The target is mitochondrial import receptor subunit TOM20 homolog.

Target sequence: MIGLPDLKDVEAVQKFFLEEVQLGEELLARGDYEKGVDHLSNAVSVCGQPQQLLQVLQQTLPHPVFQMLIQRLPAVRQRFLAGMTAQNLVEDDVE

Starting nanobody, numbered sequentially along the chain: EVQLLESGGGLVQPGGSLRLSCAASGRTDSIGATGWFRQAPGKGREFVATITVSDGSTYYGDSVKGRFTISRDNSKNTAYLQMNSLRAEDTAVYYCAAAERVYLLGKFDGMYQYWGQGTQVTVSS

Every structure and effect on binding described here is a computed estimate, not a measurement.

## Step 1: Positions 101, 107, 108 and 109

The model says R101A+K107E+F108Y+D109G weakens the interface relative to the starting design, our first reference. All these mutations lie in the binder's CDR3 loop. Arg101, Lys107 and Asp109 only graze the target, whereas Phe108 sits among target Phe17, Cys47, Gln52, Leu53 and Val56. Tyrosine may put a hydroxyl somewhere too nonpolar for it, but the variant has no reliable bound structure to check.

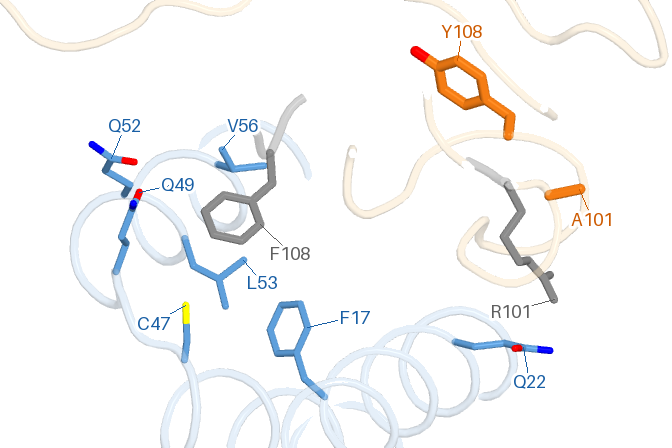
F108Y and R101A overlaid on the reference pose near target Phe17, Gln22 and Leu53, with old side chains gray, new ones orange and target residues blue. Each close-up shows one of several predicted models, with close polar atoms joined by dashes; only those that persist from model to model count as bonds in the text.

## Step 2: Positions 101, 104, 108 and 109

Predicted binding strength for R101K+L104K+F108H+D109L is lower than for the reference. Binder Leu104 lies against target Val21, Glu25, Val56 and Leu57, and its backbone hydrogen-bonds to Glu25. Both it and Phe108 become more polar, which could cost hydrophobic contact. The model cannot place the variant with confidence, and no single mutation can be blamed.

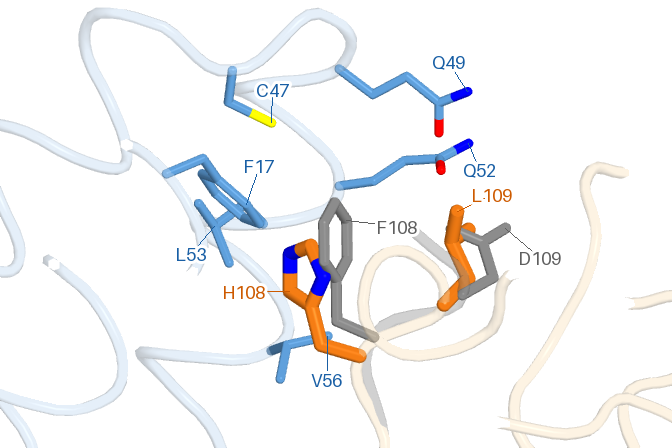
F108H and D109L overlaid on the reference pose, with target Phe17, Gln49, Gln52 and Leu53.

## Step 3: Positions 103 and 104

Owing to Y103L+L104V, the modelled complex weakens. In the reference, binder Tyr103 covers Leu18, Val21 and Gln22 on a target helix. Both replacements are hydrophobic but smaller, so together they may leave this surface poorly covered. Their own contacts remain uncertain.

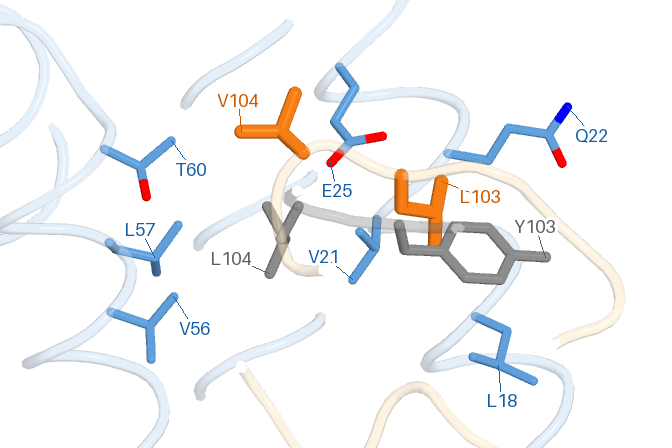
L104V and Y103L beside target Leu18, Val21, Glu25 and Val56.

## Step 4: Positions 103 and 108

If Y103F+F108L is tested, it is expected to come out behind the reference. Binder position 103 loses only its hydroxyl, while 108 trades a flat ring for a smaller, branched side chain. No dependable pose emerges. Poorer filling around target Leu53 and Val56 is plausible, though the two mutations cannot be separated.

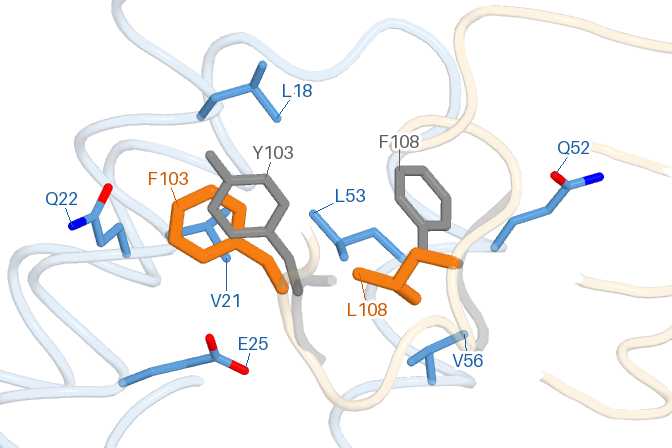
Y103F and F108L overlaid on the reference pose, with target Val21, Gln22, Leu53 and Val56.

## Step 5: Position 111

M111F seems to enhance predicted affinity greatly. Binder Met111, also in CDR3, touches target Phe17, Leu18 and Val21. Phenylalanine keeps Phe17 and Val21 but gives up Leu18, and binder Leu105 gains contact with target Thr60. A stiffer hydrophobic side chain may seat the loop better than flexible methionine does. This variant becomes the reference.

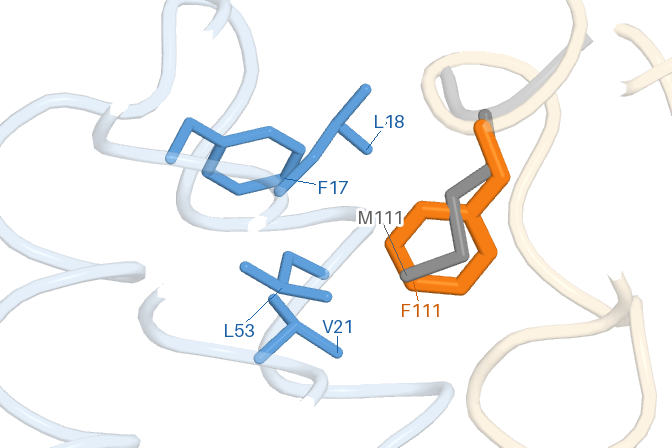
M111F with target Phe17, Leu18, Val21 and Leu53.

## Step 6: Position 104

The thing to know about L104K is that it sharply weakens the predicted interaction. Binder Leu104 rests against target Val21, Glu25 and Leu57, and with lysine the model finds no convincing complex. In this loop, which carries Phe111, a positive charge near Glu25 apparently cannot make up for the lost leucine.

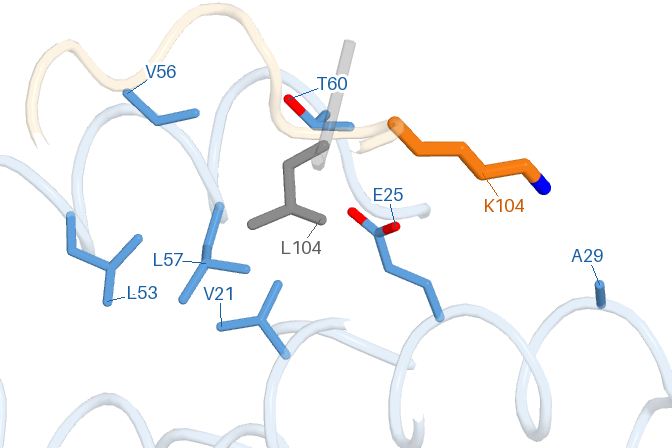
L104K with target Val21, Glu25, Val56 and Leu57.

## Step 7: Positions 104 and 111

The model says L104K+F111L strengthens the interface by a wide margin, and both mutations enter the reference. Binder Lys104 leaves target Val21 and Leu57 but stays against Glu25, keeping the backbone hydrogen bond. Leu111 touches target Phe17 and Val21 as phenylalanine did. Binder Tyr103 exchanges Leu18 for Glu25, while Leu105 gains a backbone hydrogen bond to Glu25 and contact with Val56.

Only residue 111 differs from step 6, so lysine's effect depends on that position. The smaller leucine perhaps lets the loop settle closer around Glu25.

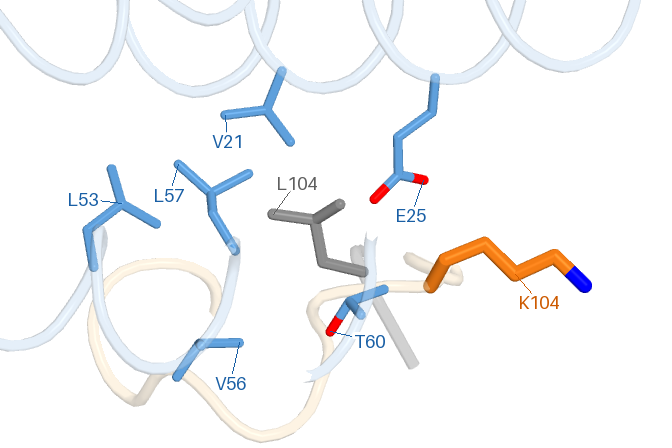
L104K with target Val21, Glu25, Leu57 and Thr60.

## Step 8: Position 113

Predicted binding strength for Q113E is about level with the reference. Glutamine and glutamate at this CDR3 position both lie against target Leu18. Their similar shapes suggest a contact that is largely indifferent to charge. The reference keeps Gln113.

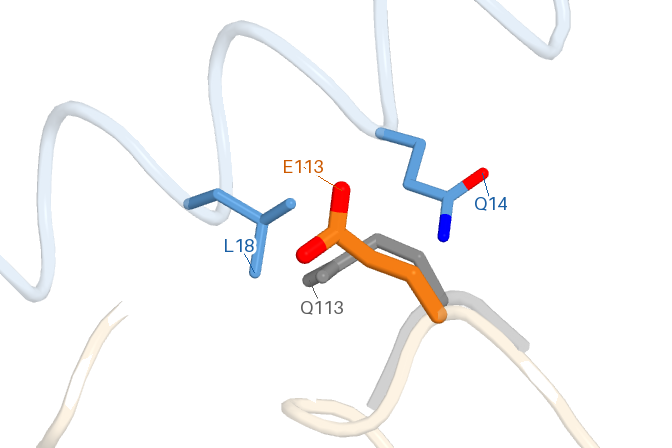
Q113E with target Gln14 and Leu18.

## Step 9: Position 108

Owing to F108V, the modelled complex weakens severely. Binder Phe108 reaches target Phe17, Cys47, Gln49, Gln52, Leu53 and Val56, whereas valine retains only Leu53 and Val56. This single mutation suggests that hydrophobicity alone is insufficient: the side chain must be large enough to span the site.

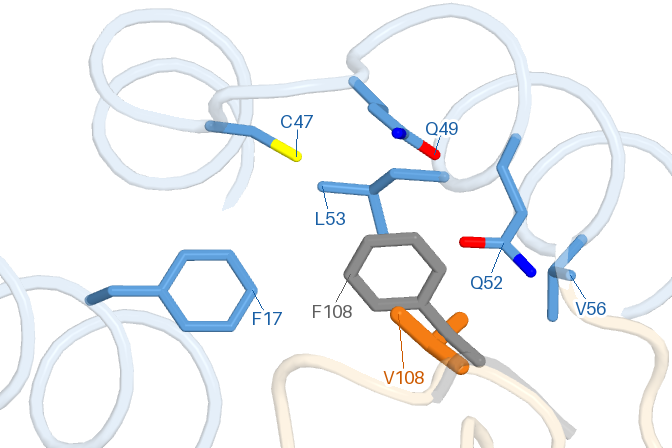
F108V with target Phe17, Cys47, Gln49, Gln52, Leu53 and Val56.

## Step 10: Positions 101, 103, 104 and 108

If R101G+Y103F+K104L+F108A is tested, it is expected to fall far behind the reference. Glycine removes the side chain with which binder Arg101 now hydrogen-bonds to target Gln22, and alanine removes the ring at 108. The other mutations strip polar groups near target Glu25. The binding mode is unresolved, but step 9 makes F108A a likely contributor.

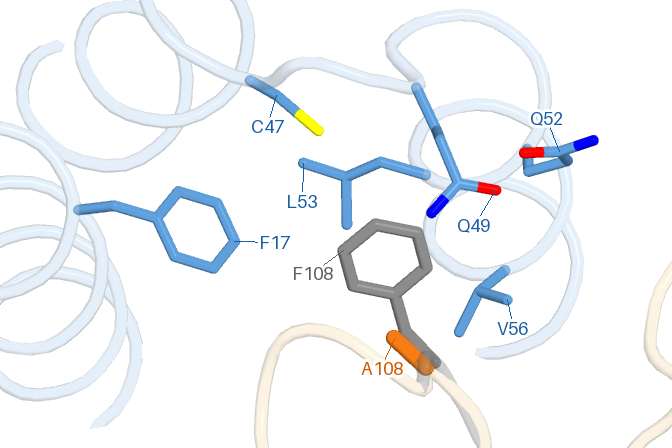
F108A overlaid on the reference pose, with target Phe17, Cys47, Leu53 and Val56.

## Step 11: Positions 104 and 111

K104G+L111F seems to diminish predicted affinity drastically, leaving no trustworthy pose. Glycine could still offer a backbone hydrogen bond to target Glu25, but it loses lysine's side-chain contact and may loosen the loop. Phe111 restores a ring beside target Phe17 and Val21. So far, that ring fares well only with leucine at binder position 104.

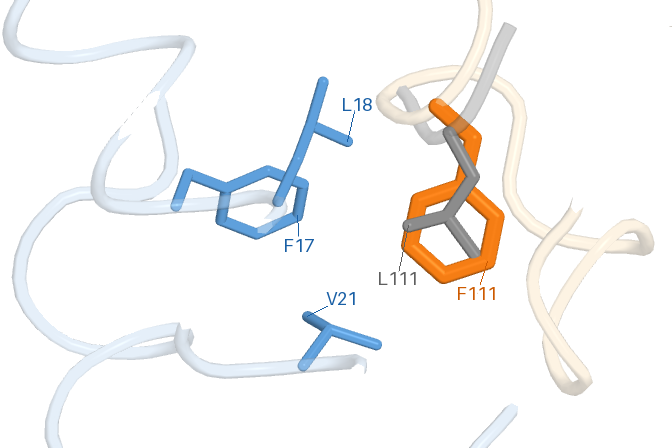
L111F with target Phe17, Leu18 and Val21.

## Step 12: Positions 104, 107, 110 and 113

The thing to know about K104H+K107M+G110L+Q113Y is that it greatly weakens the predicted interaction. The mutations alter binder residues touching target Glu25, Val56 and Leu18, and add bulk at Gly110, which skims Phe17 and Leu18. Leucine there may crowd the target or prevent a turn that glycine permits. Without a credible bound structure, this remains conjecture.

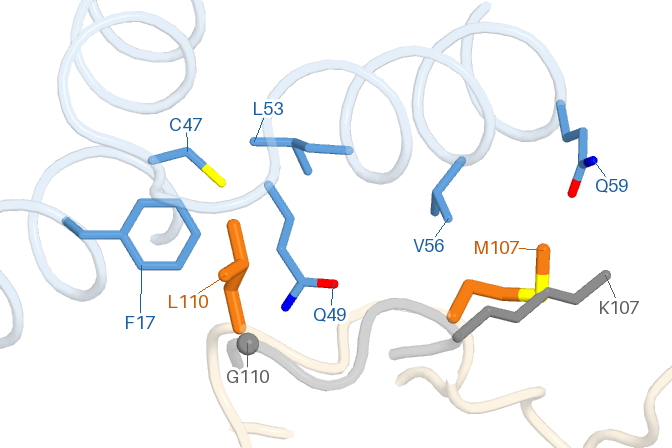
G110L and K107M overlaid on the reference pose, with target Phe17, Leu53, Val56 and Gln59.

## Step 13: Positions 103, 104, 109 and 110

The model says Y103E+K104Y+D109N+G110I weakens the interface substantially, and it settles on no clear pose. Binder positions 103 and 104 both border target Glu25, so adding an acid while removing a base could create repulsion. Gly110 again receives a bulky side chain. D109N looks milder, since binder Asp109 only brushes target Gln49.

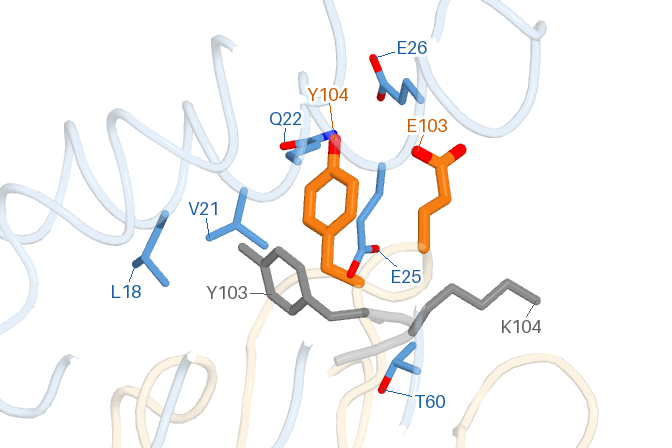
K104Y and Y103E overlaid on the reference pose, with target Gln22, Glu25 and Glu26.

## Step 14: Positions 52, 103, 106 and 113

Predicted binding strength for T52I+Y103S+G106L+Q113E is higher than for the reference, and the whole set is carried forward. Binder Ser103 replaces tyrosine's contacts with target Val21, Gln22 and Glu25 with a hydrogen bond to Glu25. Binder positions 52 (CDR2) and 106 (CDR3) make no lasting target contact before or after, and 113 stays against Leu18.

Elsewhere, binder Arg101 gains target Leu18. Lys104 keeps only its backbone bond to Glu25, Leu105 loses its own, and Leu111 leaves Val21. A short hydroxyl side chain suits a carboxylate, but an effect on loop shape from Ile52 or Leu106 could also explain the gain. Q113E alone made little difference in step 8.

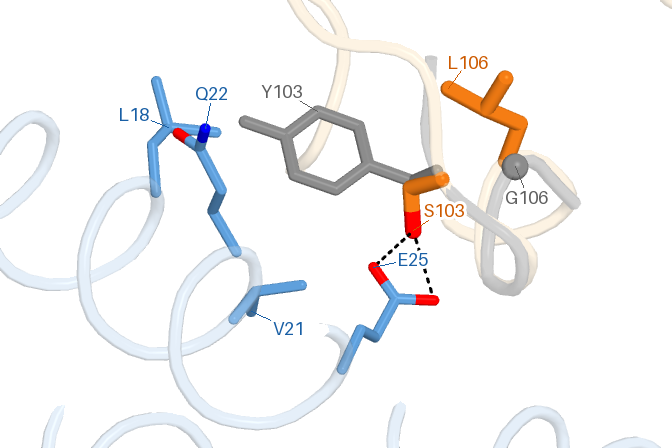
Y103S and G106L with target Leu18, Val21, Gln22 and Glu25.

## Step 15: Positions 108, 109, 110 and 113

Owing to F108M+D109R+G110P+E113Q, the modelled complex weakens greatly and its arrangement becomes uncertain. Methionine lacks the flat face of binder Phe108, arginine reverses a charge near target Gln49 and Gln52, and proline constrains the backbone at 110. Together they may distort the stretch of CDR3 that faces target Phe17 and Leu53.

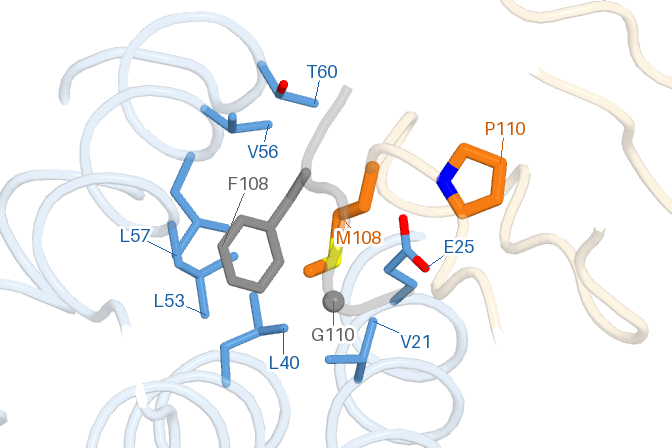
F108M and G110P overlaid on the reference pose, with target Val21, Leu53, Val56 and Leu57.

## Step 16: Positions 29, 34, 99 and 113

If D29S+T34I+A99G+E113Q is tested, it is expected to trail the reference badly. Binder positions 29 and 34 in CDR1 and 99 in CDR3 have no consistent target contact in either design. Gln113 still touches target Leu18, and binder Leu105 even gains Val21. The contacts do not explain the loss, which may reflect altered support for CDR3.

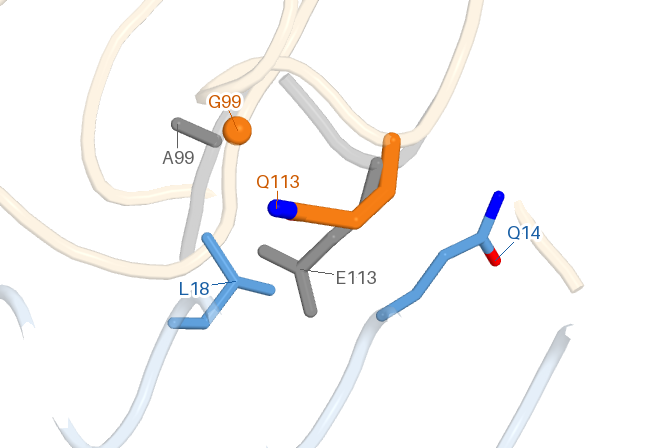
E113Q and A99G with target Gln14 and Leu18.

## Step 17: Positions 101, 103, 108 and 111

R101N+S103Y+F108M+L111M seems to diminish predicted affinity steeply, with no well-defined complex. Asparagine may be too short to reach target Leu18 and Gln22 as binder Arg101 does, and tyrosine replaces the serine bonded to Glu25. Both binder side chains against target Phe17 become flexible methionines. Any of these mutations could contribute.

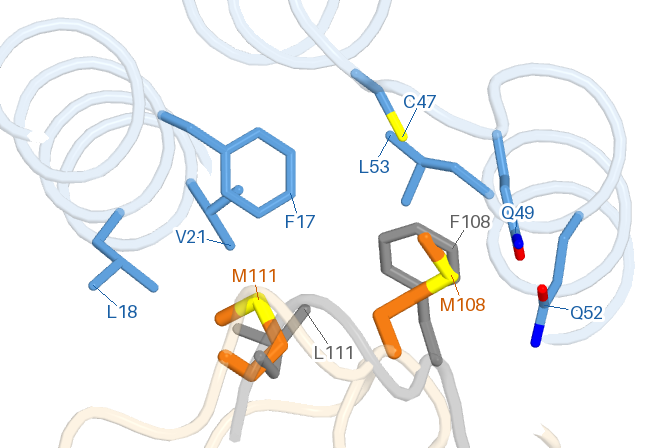
F108M and L111M with target Phe17, Val21, Cys47 and Leu53.

## The resulting design

The best design is the step 14 variant, which differs from the start by T52I+Y103S+L104K+G106L+M111L+Q113E. Its interface is confidently modelled, and it is predicted to bind far better than the starting nanobody.

Final sequence: EVQLLESGGGLVQPGGSLRLSCAASGRTDSIGATGWFRQAPGKGREFVATIIVSDGSTYYGDSVKGRFTISRDNSKNTAYLQMNSLRAEDTAVYYCAAAERVSKLLKFDGLYEYWGQGTQVTVSS

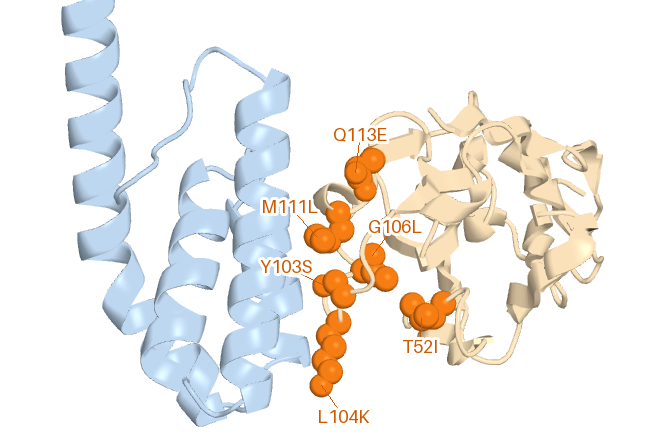
The final complex, with the target pale blue, the binder pale orange and side chains that differ from the start as orange spheres.

## What the target wants

The predictions favor an interface carried by CDR3, with phenylalanine at binder position 108 spanning target Phe17, Cys47, Gln49, Gln52, Leu53 and Val56. Every variant replacing it does worse, though only valine is tried alone. Around it, they favor hydrophobic contact from Leu111 to target Phe17 and from Leu105 to Val56, Leu57 and Thr60, with Lys107 also against Val56.

On the polar side, the favored design hydrogen-bonds to target Glu25 through Ser103 and the backbone of Lys104, and to Gln22 through the long Arg101, which also touches Leu18. Glutamine or glutamate at 113 can cover Leu18. Positions 104 and 111 are best chosen together, since lysine is favored with Leu111 and strongly disfavored with Phe111.

The predictions argue most directly against a small side chain at 108. On weaker evidence from combined mutations, they also discourage an acid at 103, shortening Arg101 and replacing Gly110. Residues away from the target deserve care too, since predicted binding can fall sharply while the contacts hardly change.